# Designing a minibinder against a Legionella soluble P-type ATPase

The binder covers a surface of the soluble P-type ATPase from Legionella where an exposed β-strand runs between helices and loops. Backbone groups lie open along the strand, with polar, charged and hydrophobic side chains around them.

Target sequence: MLTIDIPGFGDFCLNYALIDFNGTLAVDGKLIQGISEPLNCLSKHLELHIITGDGHGTAKAELEHINCTLTITPAENQAITKREYLHQLNPKETVAIGNGRNDAFILKESILGIAIMGEEGCAADALLSADLIMPSITLALNALQNPQRLRASLRY

The binder has 92 residues and meets this surface with its fourth and fifth helices.

Starting binder: SKEFKEKYVEYMSKETLKALKEYGLDEYAAEFDGYFAEMRKAIKNGDDEEFWRVYFKVKLEFIRELREQGVSNKEAQERFEVFEEAFMKDLQ

Nothing here is measured at the bench: structures and effects on binding are all computed. Each variant is made from, and compared with, the reference, meaning the best design so far. Mutations are always in the binder, and target residues are labelled as such.

## Lys57 to Met, Leu60 to Phe, Glu85 to Phe, Leu91 to Ile

This variant scores far below the starting design. On helix 4, Met57 and Phe60 add contact with target Gln88 and Tyr85, respectively. On helix 5, Phe85 gives up a salt bridge to target Lys60 and finds no new partner. That loss, or the bulkier ring at 60, may outweigh the added packing.

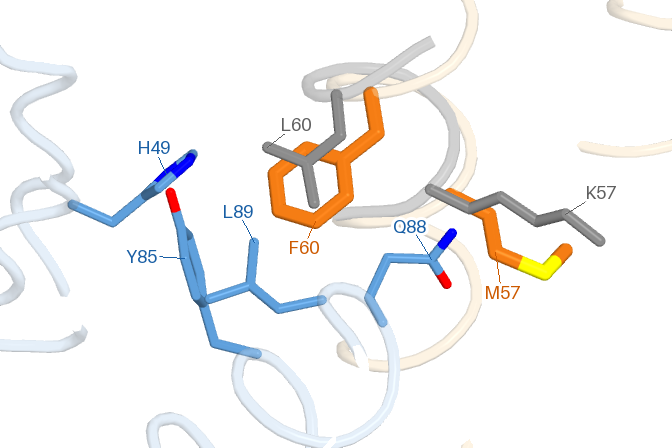
Leu60 to Phe and Lys57 to Met, with old side chains gray, new ones orange, and target His49, Tyr85, Gln88 and Leu89 blue. Dashes in these pictures mark polar contacts in a single prediction; the text counts only contacts that most of the models share.

## Glu49 to Arg, Trp52 to Leu, Leu60 to Ile, Leu91 to Ala

Predicted binding is reduced. Arg49 removes a negative charge near target Glu84, but Leu52 no longer reaches target Thr81, and Ala91 leaves target Pro74. The smaller side chains probably bury less of this patch.

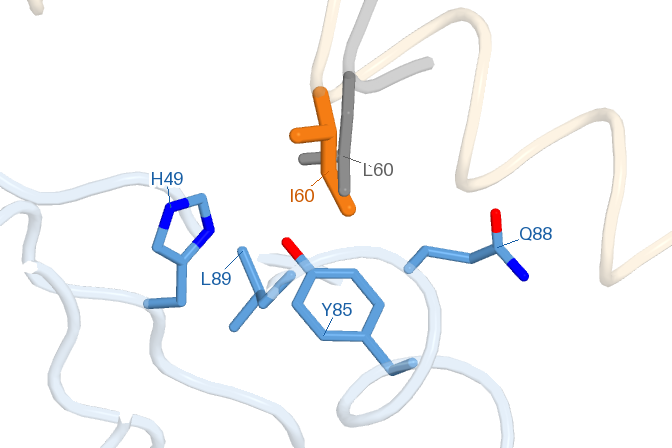
Leu60 to Ile beside target Tyr85, Gln88 and Leu89.

## Trp52 to Ile, Lys57 to Arg, Glu81 to Thr, Glu85 to Asp

Computed binding goes down. Trp52 rests against target Pro74 and Thr81, whereas Ile52 only grazes the threonine. Positions 81 and 85 also lose their salt bridges to target Lys60, so packing and charge pairing are both plausible causes.

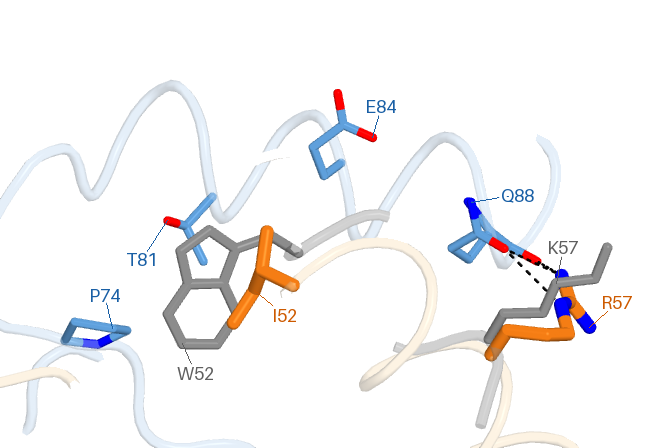
Trp52 to Ile and Lys57 to Arg near target Pro74, Thr81 and Gln88.

## Glu49 to Ile, Asn73 to Gln, Glu78 to Arg, Glu85 to Asp

Predicted binding is improved, and this variant becomes the reference. Ile49 removes the like charge near target Glu84 and lies against target Asn77 and Ile80. On helix 5, the longer Gln73 keeps a hydrogen bond to target Thr69 and shifts its backbone partner from target Cys68 to Leu48. Either change could help. Asp85 retains the bridge to target Lys60, while Arg78 has no lasting contact.

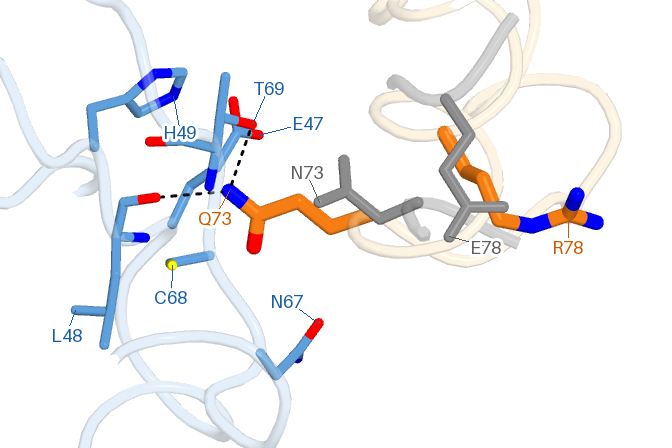
Asn73 to Gln and Glu78 to Arg with target Leu48, Cys68 and Thr69.

## Gln73 to Ala, Glu84 to Pro

This variant is predicted to bind more weakly. Alanine cannot make glutamine's hydrogen bonds to target Leu48 and Thr69. Proline may also distort helix 5, which would fit the loss of binder Glu81's salt bridge.

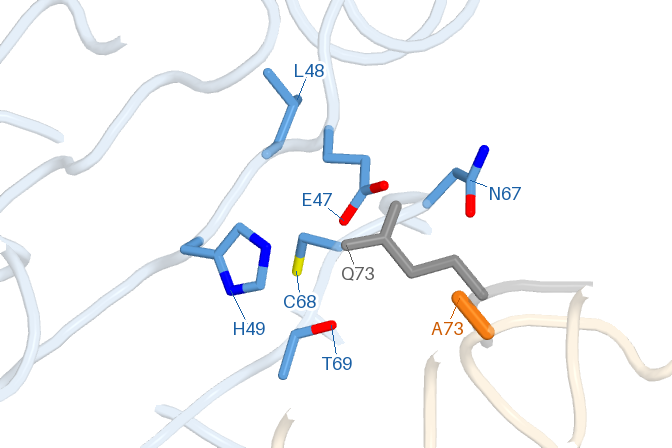
Gln73 to Ala near target Leu48, Asn67 and Thr69.

## Lys59 to Leu, Gln73 to Val, Glu81 to Gln, Met88 to Leu

The combination scores below the reference. Lys59 hydrogen-bonds to target Thr71 and the backbone of target Leu70, which leucine cannot do. Val73 likewise offers only packing, Gln81 loses the salt bridge, and Leu88 leaves target Ile72. Nonpolar groups seem poor substitutes along this strand.

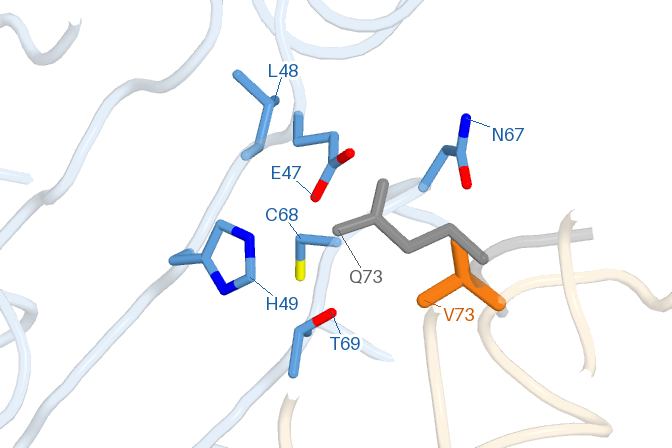
Gln73 to Val beside target Leu48, Cys68 and Thr69.

## Trp52 to Ile, Lys57 to Arg, Lys59 to Arg, Glu81 to Thr

Predicted binding is reduced. Both arginines preserve the lysines' contacts, so the likelier causes are Ile52's retreat from target Pro74 and the lost pairing between binder position 81 and target Lys60.

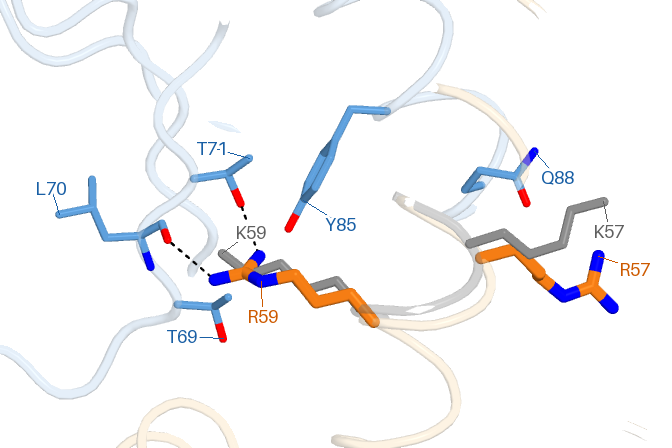
Lys59 to Arg and Lys57 to Arg with target Leu70, Thr71 and Gln88.

## Ile49 to Thr, Leu60 to Ser, Gln77 to Met, Glu84 to Tyr

Computed binding goes down sharply. The variant cannot be placed reliably on the target, so its contacts are unknown. In the reference, Leu60 nestles among target Tyr85, Gln88 and Leu89, a site that small, polar serine would probably fill poorly.

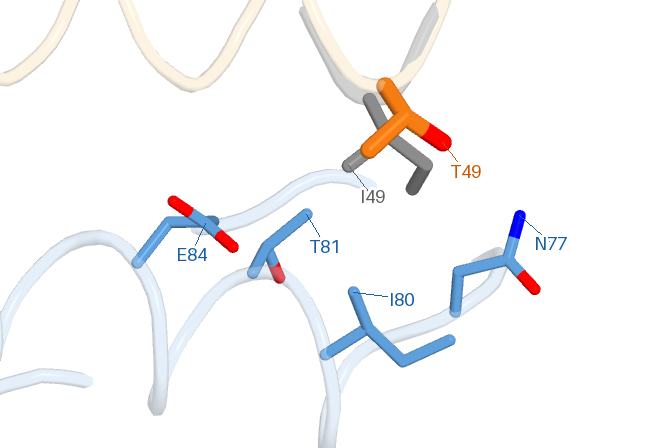
Ile49 to Thr, overlaid on the reference's pose, near target Asn77 and Ile80.

## Glu6 to Gln, Lys57 to Arg, Lys74 to Asn, Gln77 to Ser

Predicted binding is essentially unchanged, and the reference stays. Positions 74 and 77 lose hydrogen bonds to the target backbone, while Arg57 gains one to target Gln88. Gln6, on helix 1, makes no steady contact. The effects may be small or may cancel.

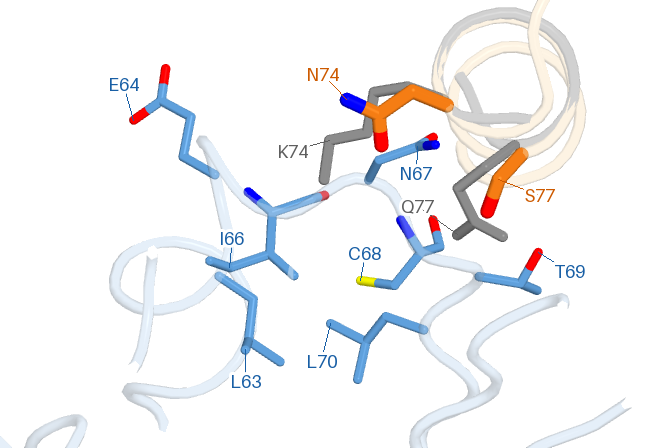
Lys74 to Asn and Gln77 to Ser with target Leu63, Ile66, Thr69 and Leu70.

## Glu10 to Lys, Gln77 to Ser

This variant is predicted to bind more tightly, and both mutations pass into the reference. Ser77 hydrogen-bonds to target Thr69 in place of the backbone of target Leu70, and binder Trp52 and Phe56 now reach target Thr73, although Asp85 loses its salt bridge. The shorter side chain may let the helices settle differently. Yet serine also appears in the preceding neutral variant, and Lys10, in a loop without target contact, could act through overall charge.

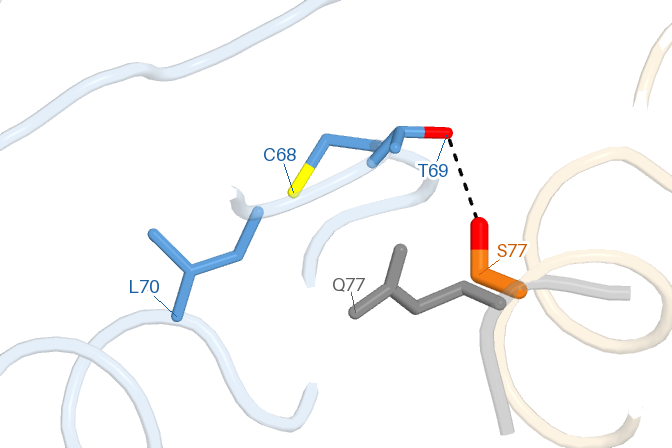
Gln77 to Ser beside target Cys68, Thr69 and Leu70.

## Ile49 to Thr, Phe56 to Thr, Lys59 to Leu, Ser77 to Gln

The variant scores far below the new reference. Phe56 spans from target Thr71 and Thr73 on the strand to the neighbouring helix, whereas Thr56 reaches only the helix. Leu59 forfeits the hydrogen bonds to the strand, and Thr49 leaves target Ile80. Together these losses probably loosen helix 4.

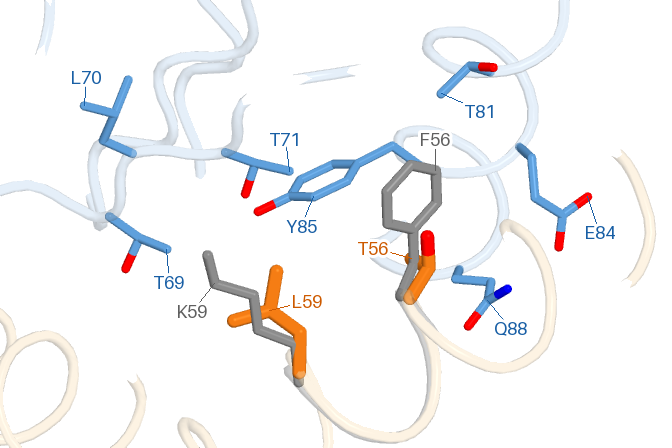
Phe56 to Thr and Lys59 to Leu with target Leu70, Thr71 and Tyr85.

## Ile49 to Gly, Phe56 to Val, Lys57 to Arg, Arg67 to Asn

Computed binding holds about level, and the mutations are not kept. Gly49 loses its contacts, Val56 leaves the strand, and Asn67 drops a salt bridge to target Glu47. However, binder Trp52 gains contact with target Thr71 and Glu84 and hydrogen-bonds to the backbone of target Thr81. Its large ring may compensate for the missing phenylalanine.

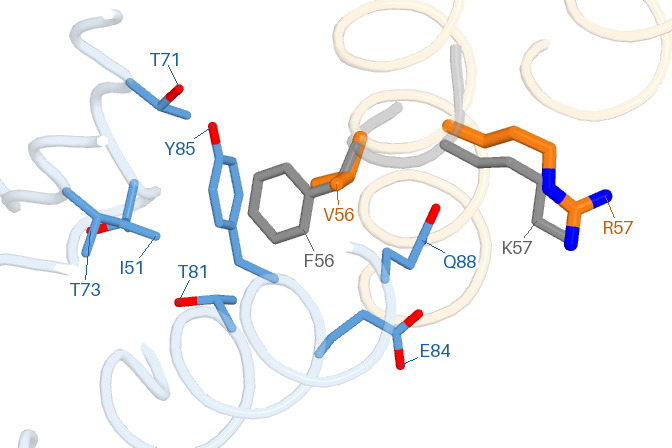
Phe56 to Val and Lys57 to Arg near target Thr71, Tyr85 and Gln88.

## Tyr11 to Phe, Ile49 to Glu, Leu60 to Ile, Glu81 to Ser

Predicted binding is greatly reduced. Ser81 loses the bridge to target Lys60, though binder Asp85 takes it up. Glu49 returns an acid to an acidic neighbourhood, and Trp52 slips off target Thr73 and Thr81. Ile60 keeps leucine's partners, and Phe11 has none. The contacts only partly explain so large a drop.

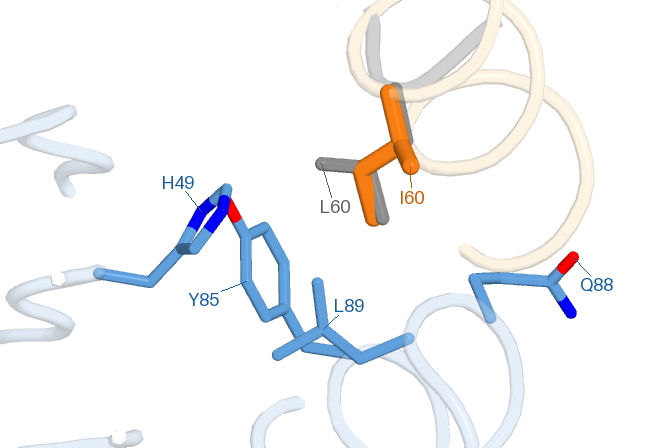
Leu60 to Ile among target His49, Tyr85, Gln88 and Leu89.

## Trp52 to Met, Lys57 to Arg, Lys74 to Asn, Glu75 to Lys

This variant is predicted to bind more weakly. Met52 keeps target Pro74 and Thr81 but misses target Thr73, and Asn74 loses hydrogen bonds to the backbone of target Glu64 and Ile66. Since Arg57 and Asn74 both occur in a neutral variant, suspicion falls on the lost tryptophan, though Lys75 could act indirectly.

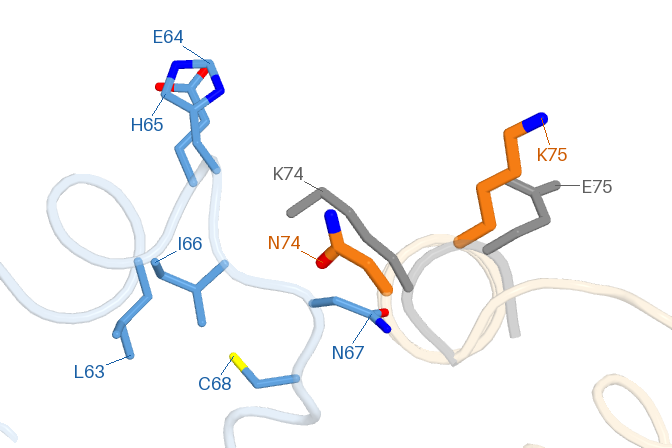
Lys74 to Asn and Glu75 to Lys near target Glu64, Ile66 and Asn67.

## Arg53 to Asn, Phe56 to Tyr, Ser77 to Asp, Glu81 to Arg

Computed binding goes down steeply. Arg81 puts a positive charge beside target Lys60, probably turning attraction into repulsion. Tyr56 hydrogen-bonds to the backbone of target Thr81 but leaves the strand. New hydrogen bonds from Asn53 and Asp77 apparently do not compensate.

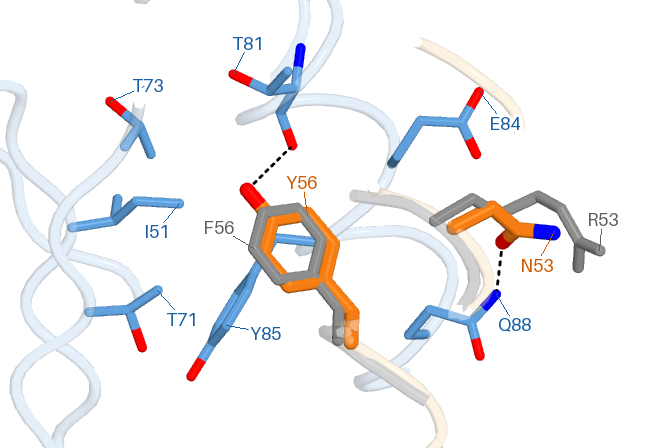
Phe56 to Tyr and Arg53 to Asn with target Thr81, Glu84, Tyr85 and Gln88.

## Lys59 to Asp, Lys74 to Asn

The pair scores below the reference. Asp59 still hydrogen-bonds to target Thr71, but a carboxylate cannot donate to the backbone of target Leu70. Asn74 again falls short of target Glu64 and Ile66. Its earlier tolerance makes position 59 the likelier cause.

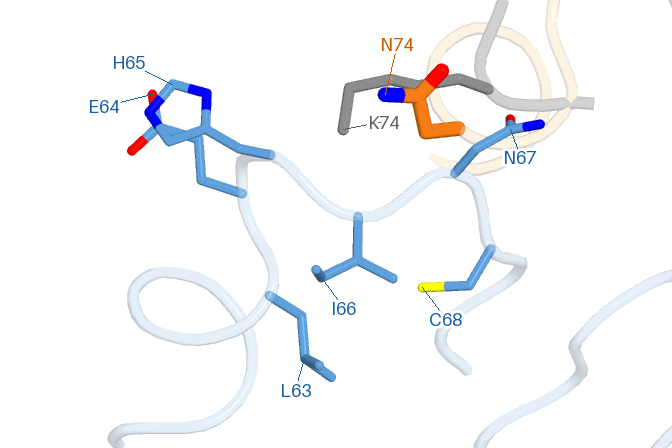
Lys74 to Asn beside target Glu64, Ile66 and Asn67.

## Lys57 to Asn, Leu60 to Tyr, Ile63 to Ala, Arg67 to Tyr

Predicted binding is strongly reduced. Tyr60 loses target Tyr85 and Leu89, and Ala63 no longer reaches target Thr69. Binder Arg64 takes over Arg67's bridge to target Glu47, so lost hydrophobic packing on helix 4 seems the better explanation.

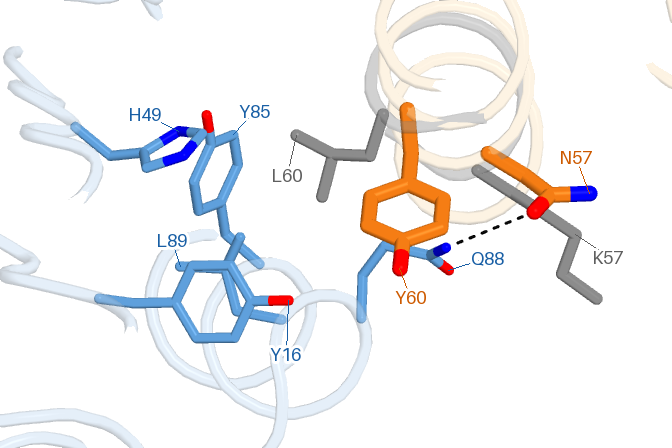
Leu60 to Tyr and Lys57 to Asn near target Tyr85, Gln88 and Leu89.

## The final design

The best design is the reference established by Glu10 to Lys and Gln77 to Ser. It also carries Glu49 to Ile, Asn73 to Gln, Glu78 to Arg and Glu85 to Asp. It scores far above the start, and its interface is predicted with confidence.

Final binder: SKEFKEKYVKYMSKETLKALKEYGLDEYAAEFDGYFAEMRKAIKNGDDIEFWRVYFKVKLEFIRELREQGVSQKEASRRFEVFEDAFMKDLQ

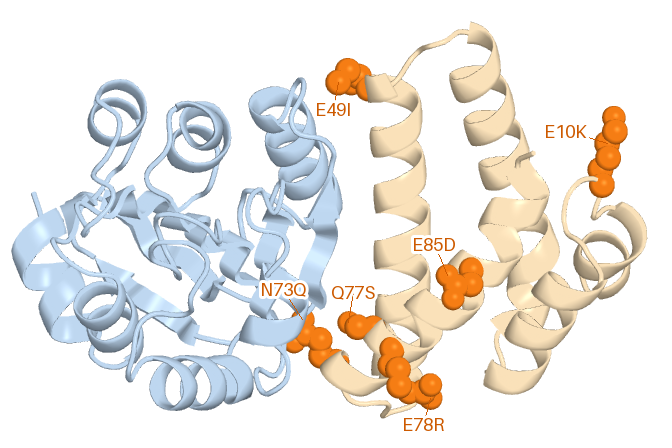
The final complex, with the target pale blue, the binder pale orange, and side chains that differ from the start as orange spheres.

## What this target wants from a binder

Every variant combines mutations, so preferences at single positions are inferences.

On helix 4, the predictions favor a hydrophobic face, with Trp52 over target Pro74 and Thr81, and Leu60 against target Tyr85 and Leu89. Every variant replacing either scores lower. Ile49, Phe56 and Ile63 extend this face, although one combination tolerates smaller residues at 49 and 56.

Along the target's exposed strand, they favor hydrogen-bonding side chains: lysine at 59, glutamine at 73 and, less certainly, serine at 77. Opposite target Lys60 they favor glutamate at 81, while the salt bridge from position 85 appears dispensable.

The changes to avoid, by these predictions, are shrinking Trp52, reshaping Leu60, stripping hydrogen-bond donors from 59 or 73, and neutralizing or reversing the charge at 81.